# Side-chain choices in a minibinder for a TIGR02444 family protein

Our starting design was a 64-residue minibinder with three helices. Its first and third helices lay against a largely helical surface of the target, a TIGR02444 family protein from an endosymbiont of Galathealinum brachiosum.

Target sequence: MNRNLRLLFMDFPNSEFWNYSAQIWSLPEVETLCLNLQNNHAINVNILLYCYWIGAKKCILNEDDIQILLDTAQPWQTIIAPLRDSRKMMQQHLVAMPANMRKQTVFNINEMEINAEHMTQIALEKALNLENITPYKNHNDIECSFNNVKIYLDSLENETTIDEITRQIIELHMAIFQDKEAVQVATMSCI

Starting binder sequence: MTKEEPYEIFKQAFEAHFDYADAGKPFTEEVFKEELIKHGLTPEEVKENEPELLFRVFPRGPFV

On helix 1, binder Phe10, Phe14 and Phe18 lined the target stretch from Arg102 to Asn110. On helix 3, binder Phe55 rested against target Trp18 and Trp25. Every structure and binding outcome here is a prediction, with no experimental measurement behind it. We compared each variant with the best design up to that point, the template.

## Lysine 3 to arginine, arginine 60 to isoleucine, phenylalanine 63 to leucine

Predicted binding was essentially unchanged, and the template stayed. The three positions gave up their packing on target Leu8, Trp25 and Glu117, respectively, while binder Pro59 gained contact with target Ile114. Perhaps the old contacts contributed little, or the new one compensated.

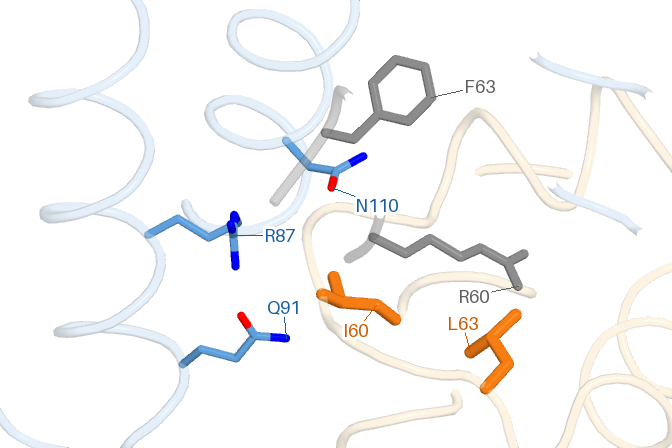
Arginine 60 to isoleucine and phenylalanine 63 to leucine, overlaid on the new pose, with old side chains gray, new ones orange, and target Arg87, Gln91 and Asn110 blue. These views use one predicted model apiece and draw its polar contacts as dashes; the text goes by what most predictions agree on, which may be fewer bonds.

## Methionine 1 to arginine, leucine 53 to proline, phenylalanine 55 to leucine

This variant was predicted to weaken binding severely. It could not be placed reliably, so its contacts were unknown. Leucine may have filled the space between target Trp18 and Trp25 less well than phenylalanine, and proline may have distorted helix 3.

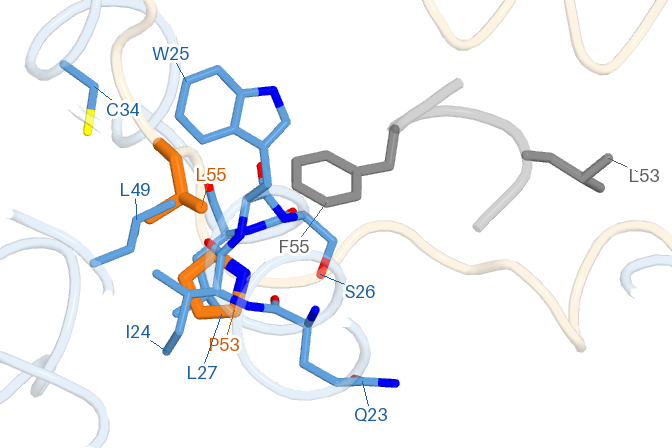
Phenylalanine 55 to leucine and leucine 53 to proline, laid onto the template's pose near target Trp25 and Leu49.

## Phenylalanine 14 to valine, leucine 41 to proline

Predicted binding was greatly reduced, and no dependable pose emerged. In the template, binder Phe14 had covered target Val106, Phe107 and Asn110, while binder Leu41 met target Leu5. Shrinking both side chains plausibly cost hydrophobic packing at two separate sites.

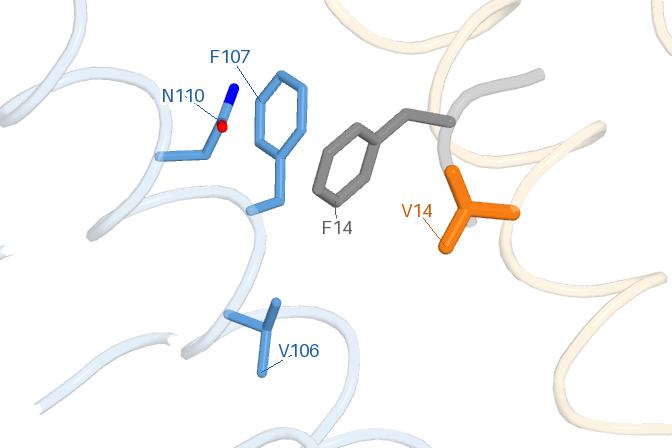
Phenylalanine 14 to valine, laid onto the template's pose beside target Val106, Phe107 and Asn110.

## Arginine 60 to serine, proline 62 to isoleucine

These substitutions were predicted to boost binding greatly, and the variant became the template. Binder Arg60 had leaned on target Trp25. Serine instead met target Arg87 and made a backbone hydrogen bond with target Asn110, while binder Phe58 settled against target Trp25 and Ile114. Binder Ile62 only grazed the surface. The gain may have come from reseating this whole segment, though we cannot credit either substitution alone.

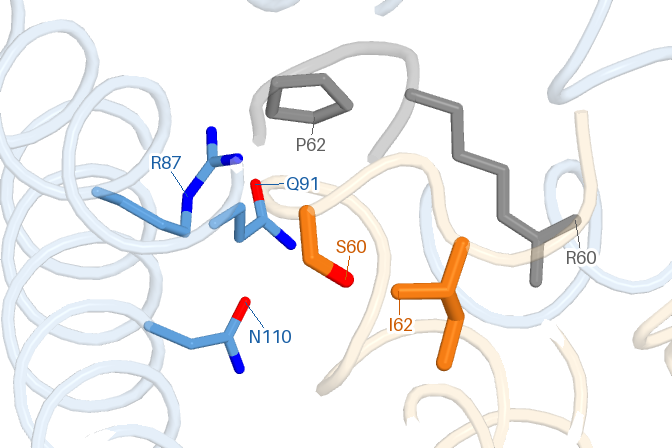
Arginine 60 to serine and proline 62 to isoleucine, overlaid on the new pose with target Arg87, Gln91 and Asn110.

## Glutamate 45 to asparagine, valine 57 to serine

The pair was predicted to be highly damaging, leaving the binder's placement uncertain. Neutral asparagine could not reproduce the salt bridge from binder Glu45 to target Arg3. Binder Val57 had scarcely reached the target, so any harm from serine may have involved the stability of helix 3.

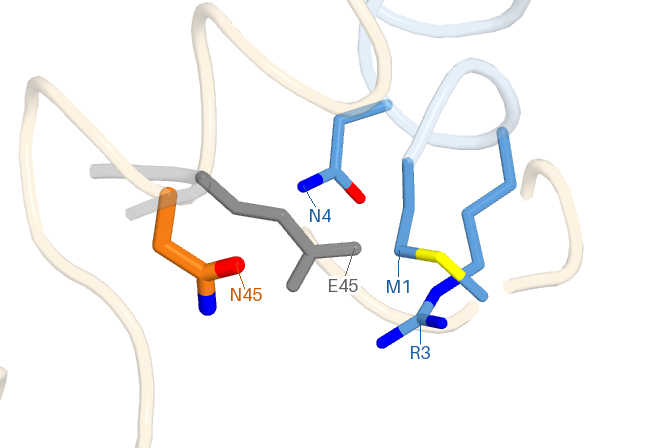
Glutamate 45 to asparagine, laid onto the template's pose near target Arg3.

## Phenylalanine 10 to isoleucine, phenylalanine 14 to leucine

Here predicted binding was sharply reduced. Binder position 10 switched from target Phe107 to Phe9, and position 14 kept target Phe107 but lost Val106 and Asn110. Binder Arg56 and Ser60 also lost their backbone hydrogen bonds with target Asn110. Both replacements were hydrophobic, which suggests that the size and shape of the rings mattered.

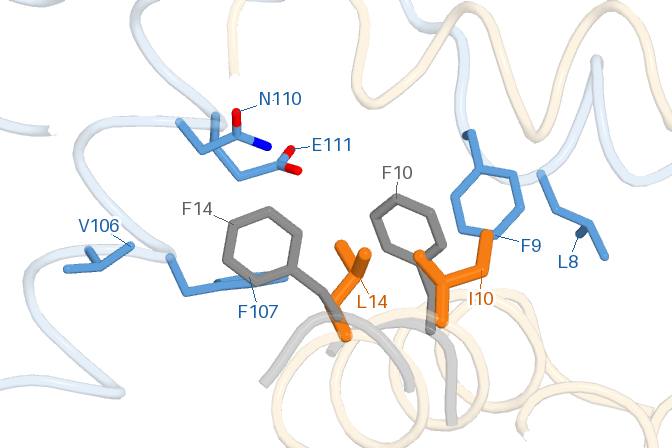
Phenylalanine 10 to isoleucine and phenylalanine 14 to leucine, with target Phe9, Val106, Phe107 and Asn110.

## Proline 6 to phenylalanine, glutamate 15 to isoleucine, phenylalanine 58 to arginine

Together these were predicted to strengthen binding, and all three were carried forward. Binder Arg58 preserved the old ring's packing on target Trp25, Ile114 and Glu117, adding a hydrogen bond to Asn46 and a salt bridge with Glu117. Arginine can suit such a mixed site because its stem packs while its charged tip finds polar partners.

Binder Phe6 traded proline's contact with target Arg3 for the hydrophobic patch of Leu5, Leu8 and Phe9. Binder Ile15 packed against target Lys103, as glutamate had. Any of the three could have contributed.

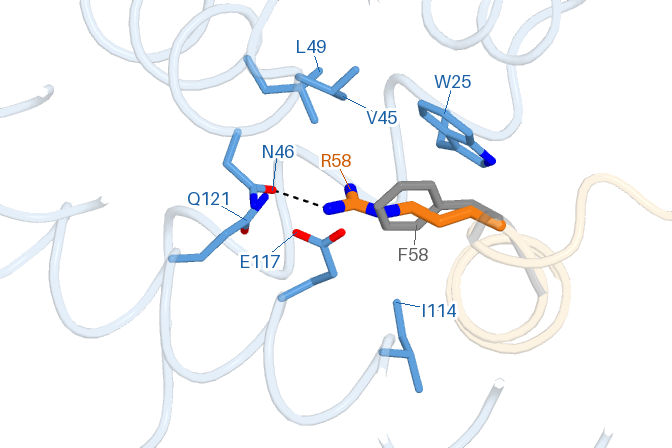
Phenylalanine 58 to arginine among target Trp25, Asn46, Ile114 and Glu117.

## Phenylalanine 18 to valine, phenylalanine 55 to proline, arginine 56 to leucine

This combination was predicted to diminish binding drastically, and the pose shifted. Binder Val18 retained only target Lys103, and binder Pro55 no longer reached target Trp18, Ser21 or Ala22. Binder Leu56 found hydrophobic contacts but lacked arginine's polar links to target Asn110, Glu111 and Asn115. Disturbing both contact helices at once probably unseated the binder.

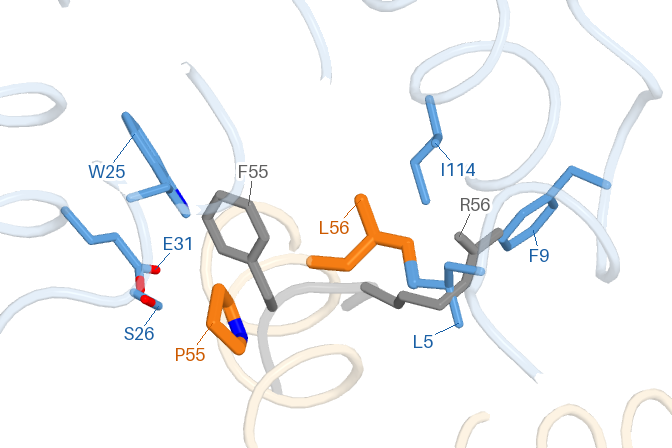
Phenylalanine 55 to proline and arginine 56 to leucine, overlaid on the new pose with target Leu5, Trp25 and Ile114.

## Isoleucine 15 to aspartate, proline 59 to phenylalanine

Predicted binding was reduced by a wide margin. Binder Pro59 had nestled against target Asn110, Glu113 and Ile114, with a backbone hydrogen bond to Arg87. Phenylalanine instead reached target Trp18, Trp25 and Leu49 in an altered pose, perhaps because it was too bulky for the original site. Binder Asp15 still met target Lys103, but binder Phe6 lost target Leu5 and Leu8.

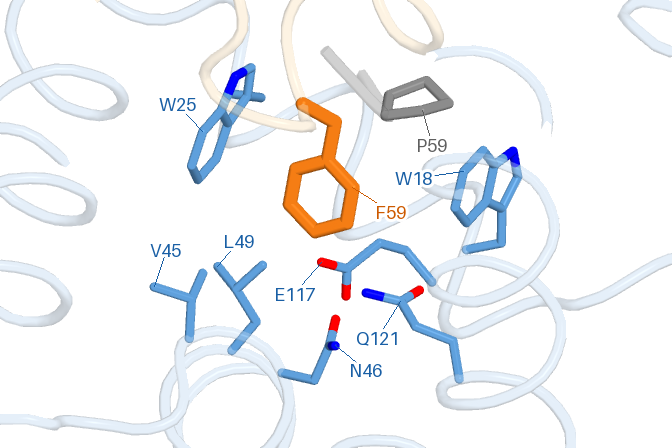
Proline 59 to phenylalanine, overlaid on the new pose with target Trp18, Trp25 and Leu49.

## Phenylalanine 14 to alanine, glutamate 52 to arginine

These changes were predicted to weaken binding substantially. Binder Ala14 held on to target Phe107 alone. Binder Glu52 had hydrogen-bonded to target Trp18, whereas arginine lost that bond and brought positive charge close to target Arg6. Thinner packing and charge repulsion were both plausible causes.

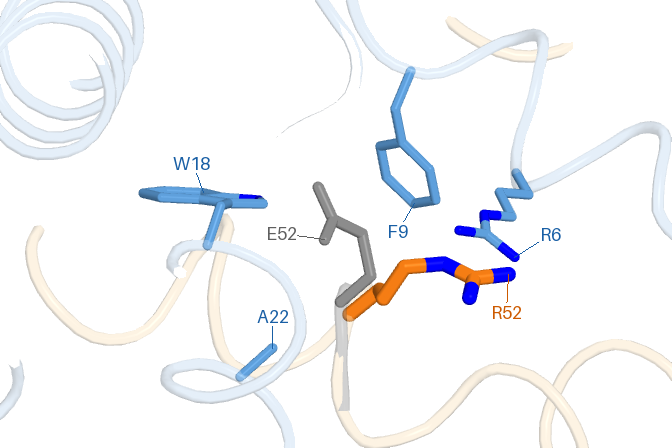
Glutamate 52 to arginine beside target Arg6, Phe9 and Trp18.

## Proline 59 to phenylalanine, serine 60 to threonine, glycine 61 to aspartate

This variant was predicted to be very damaging. Binder Phe59 kept target Ile114 but left Asn110 and Glu113. Binder Thr60 made a backbone hydrogen bond with target Arg87 in place of serine's bonds with Gln91 and Asn110, while binder Asp61 stayed peripheral. The end of helix 3 apparently had little room for larger residues.

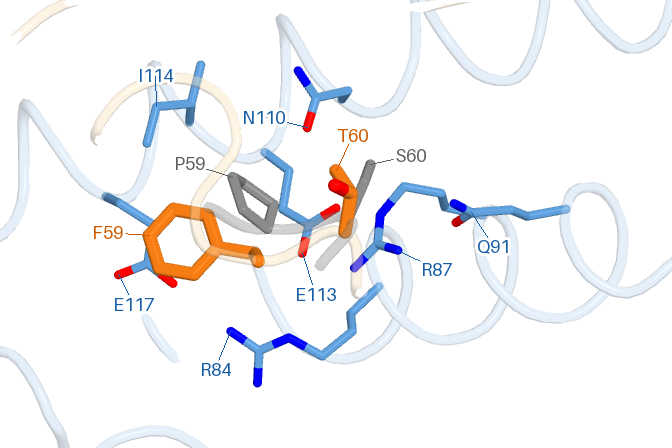
Proline 59 to phenylalanine and serine 60 to threonine, with target Arg87, Asn110 and Ile114.

## Lysine 11 to glutamine, arginine 56 to isoleucine

With this pair, predicted binding was much reduced. Binder Gln11 preserved lysine's contacts with target Gln104 and Phe107, which points toward position 56. There, isoleucine packed against target Phe9, Trp18 and Ile114 but forfeited the salt bridge with Glu111 and the hydrogen bonds with Asn110 and Asn115. Extra hydrophobic contact seemed a poor exchange for that network.

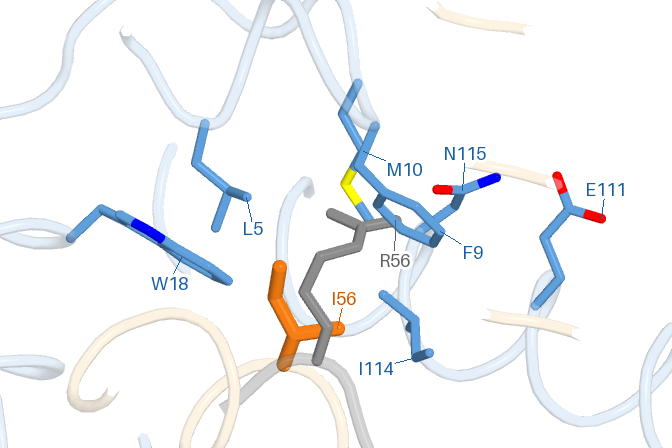
Arginine 56 to isoleucine among target Phe9, Glu111, Ile114 and Asn115.

## Proline 59 to isoleucine, isoleucine 62 to tryptophan

The substitutions were predicted to diminish binding steeply. Binder Ile59 lacked proline's backbone hydrogen bond with target Arg87. Binder Trp62 reached target Gln91, Val106 and Asn110, but binder Phe14 lost its contact with that valine, and binder Arg56 its bond with that asparagine. The large ring may have displaced more useful interactions.

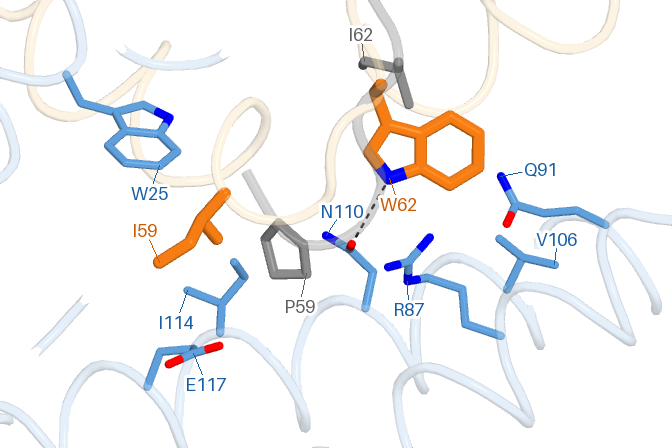
Proline 59 to isoleucine and isoleucine 62 to tryptophan, with target Arg87, Val106 and Asn110.

## Tyrosine 7 to methionine, glutamate 29 to lysine

Predicted binding was improved, and this variant became the template. Binder Tyr7 had only brushed target Phe107 and Glu111, whereas flexible methionine packed against both. Binder Glu29 had sat near the similarly charged target Glu31. Lysine removed that pairing while making little direct contact. Better packing, relief of repulsion, or both could explain the gain.

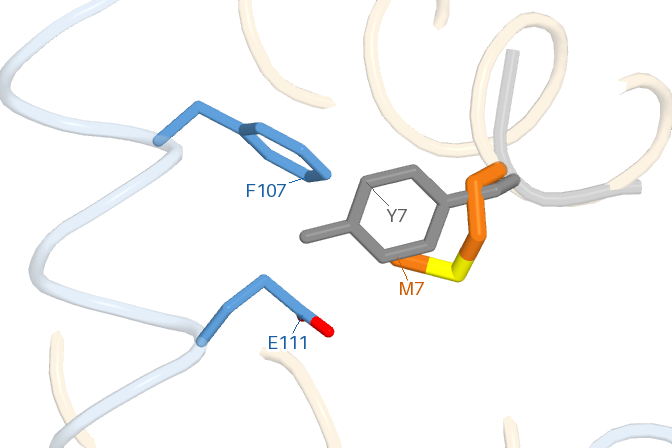
Tyrosine 7 to methionine beside target Phe107 and Glu111.

## Glutamate 48 to tryptophan, leucine 54 to valine

The pair was predicted to be tolerated, with no clear benefit, and was not kept. Binder Trp48 gained packing on target Arg3, while binder position 54 remained marginal near target Trp25. An added contact at the fringe seemingly counted for little.

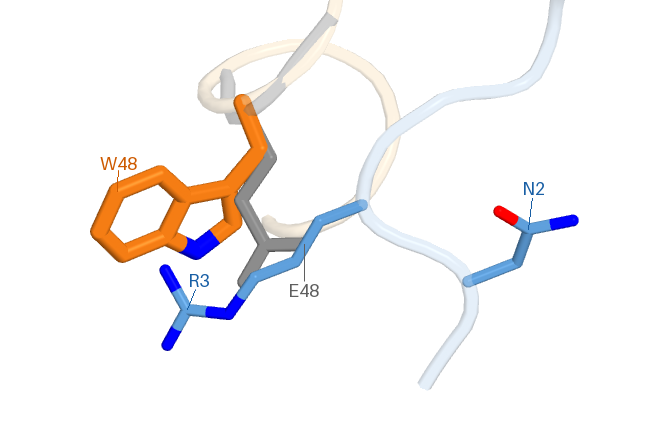
Glutamate 48 to tryptophan near target Asn2 and Arg3.

## Asparagine 49 to methionine, proline 51 to glutamine

Predicted binding was about the same, so the template stood. Binder Met49 extended its reach from target Leu5 to Arg6 and Phe9, while binder Gln51 kept target Gln23 but lost Ala22 and Ser26. The gain and loss may have cancelled.

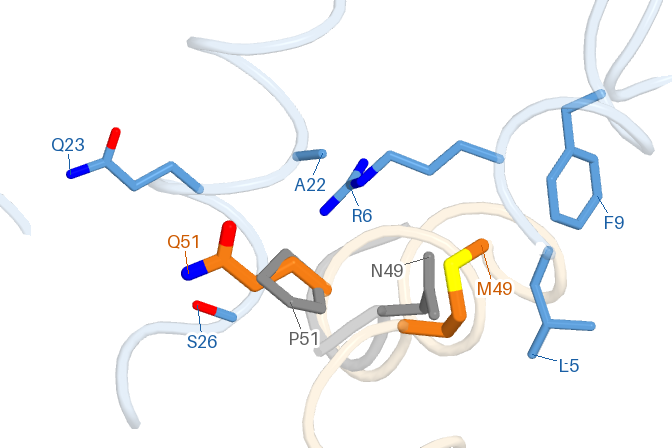
Asparagine 49 to methionine and proline 51 to glutamine, with target Leu5, Phe9 and Gln23.

## Phenylalanine 18 to threonine, glutamate 48 to serine

This variant was predicted to weaken binding. Binder Phe18 had spanned target Gln91, Arg102, Lys103 and Val106, but threonine reached only Lys103. Binder position 48 hardly met the target before or after, making the missing ring the likelier cause.

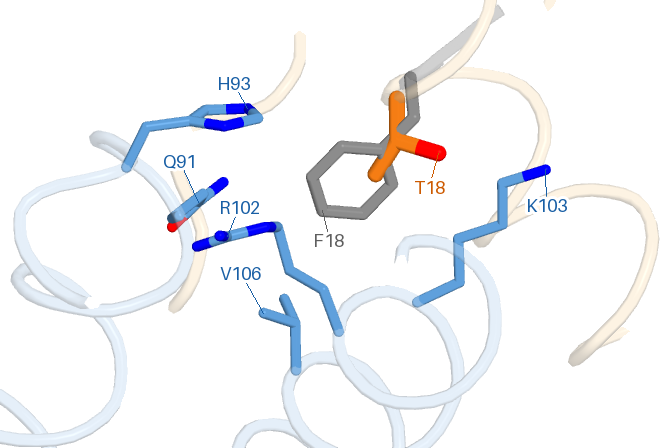
Phenylalanine 18 to threonine near target Gln91, Arg102, Lys103 and Val106.

## The resulting design and the target's preferences

The best design overall was the variant that introduced tyrosine 7 to methionine and glutamate 29 to lysine. It also inherited binder Phe6, Ile15, Arg58, Ser60 and Ile62. Its predicted binding was greatly improved over the start, and its interface was modelled with confidence.

Final binder sequence: MTKEEFMEIFKQAFIAHFDYADAGKPFTKEVFKEELIKHGLTPEEVKENEPELLFRVRPSGIFV

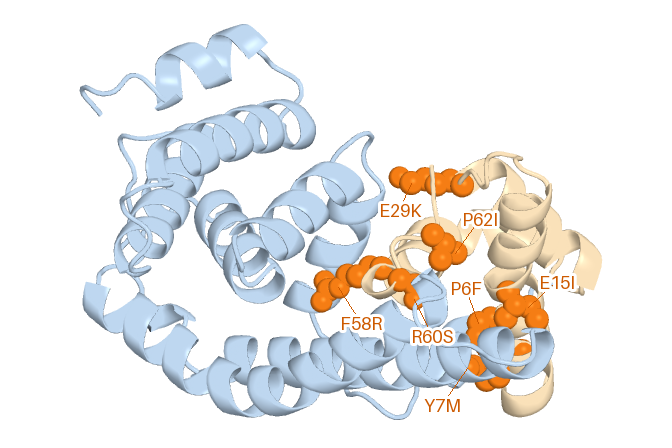
The final complex, with the target pale blue, the binder pale orange, and side chains that differ from the start as orange spheres.

So what should we take away? On binder helix 1, the predictions favored broad hydrophobic side chains: phenylalanine at 6 against target Leu5, Leu8 and Phe9, and methionine at 7 with phenylalanines at 10, 14 and 18 along the target helix bearing Val106 and Phe107.

On helix 3, they favored mixed chemistry. Binder Phe55 packed against the target's Trp18 and Trp25, and binder Glu52 hydrogen-bonded to the former. Binder arginines at 56 and 58 paired with target Glu111 and Glu117. Compact proline and serine at binder positions 59 and 60 allowed backbone hydrogen bonds with target Arg87, Gln91 and Asn110. Binder positions 48, 49, 51 and 54 looked more permissive.

Because substitutions always came in groups, these preferences remain inferences. Within that limit, the predictions favored designs that avoided shrinking the phenylalanines at 10, 14, 18 and 55, making position 56 purely hydrophobic, adding bulk at 59 and 60, or placing like charges near target Arg6 and Glu31.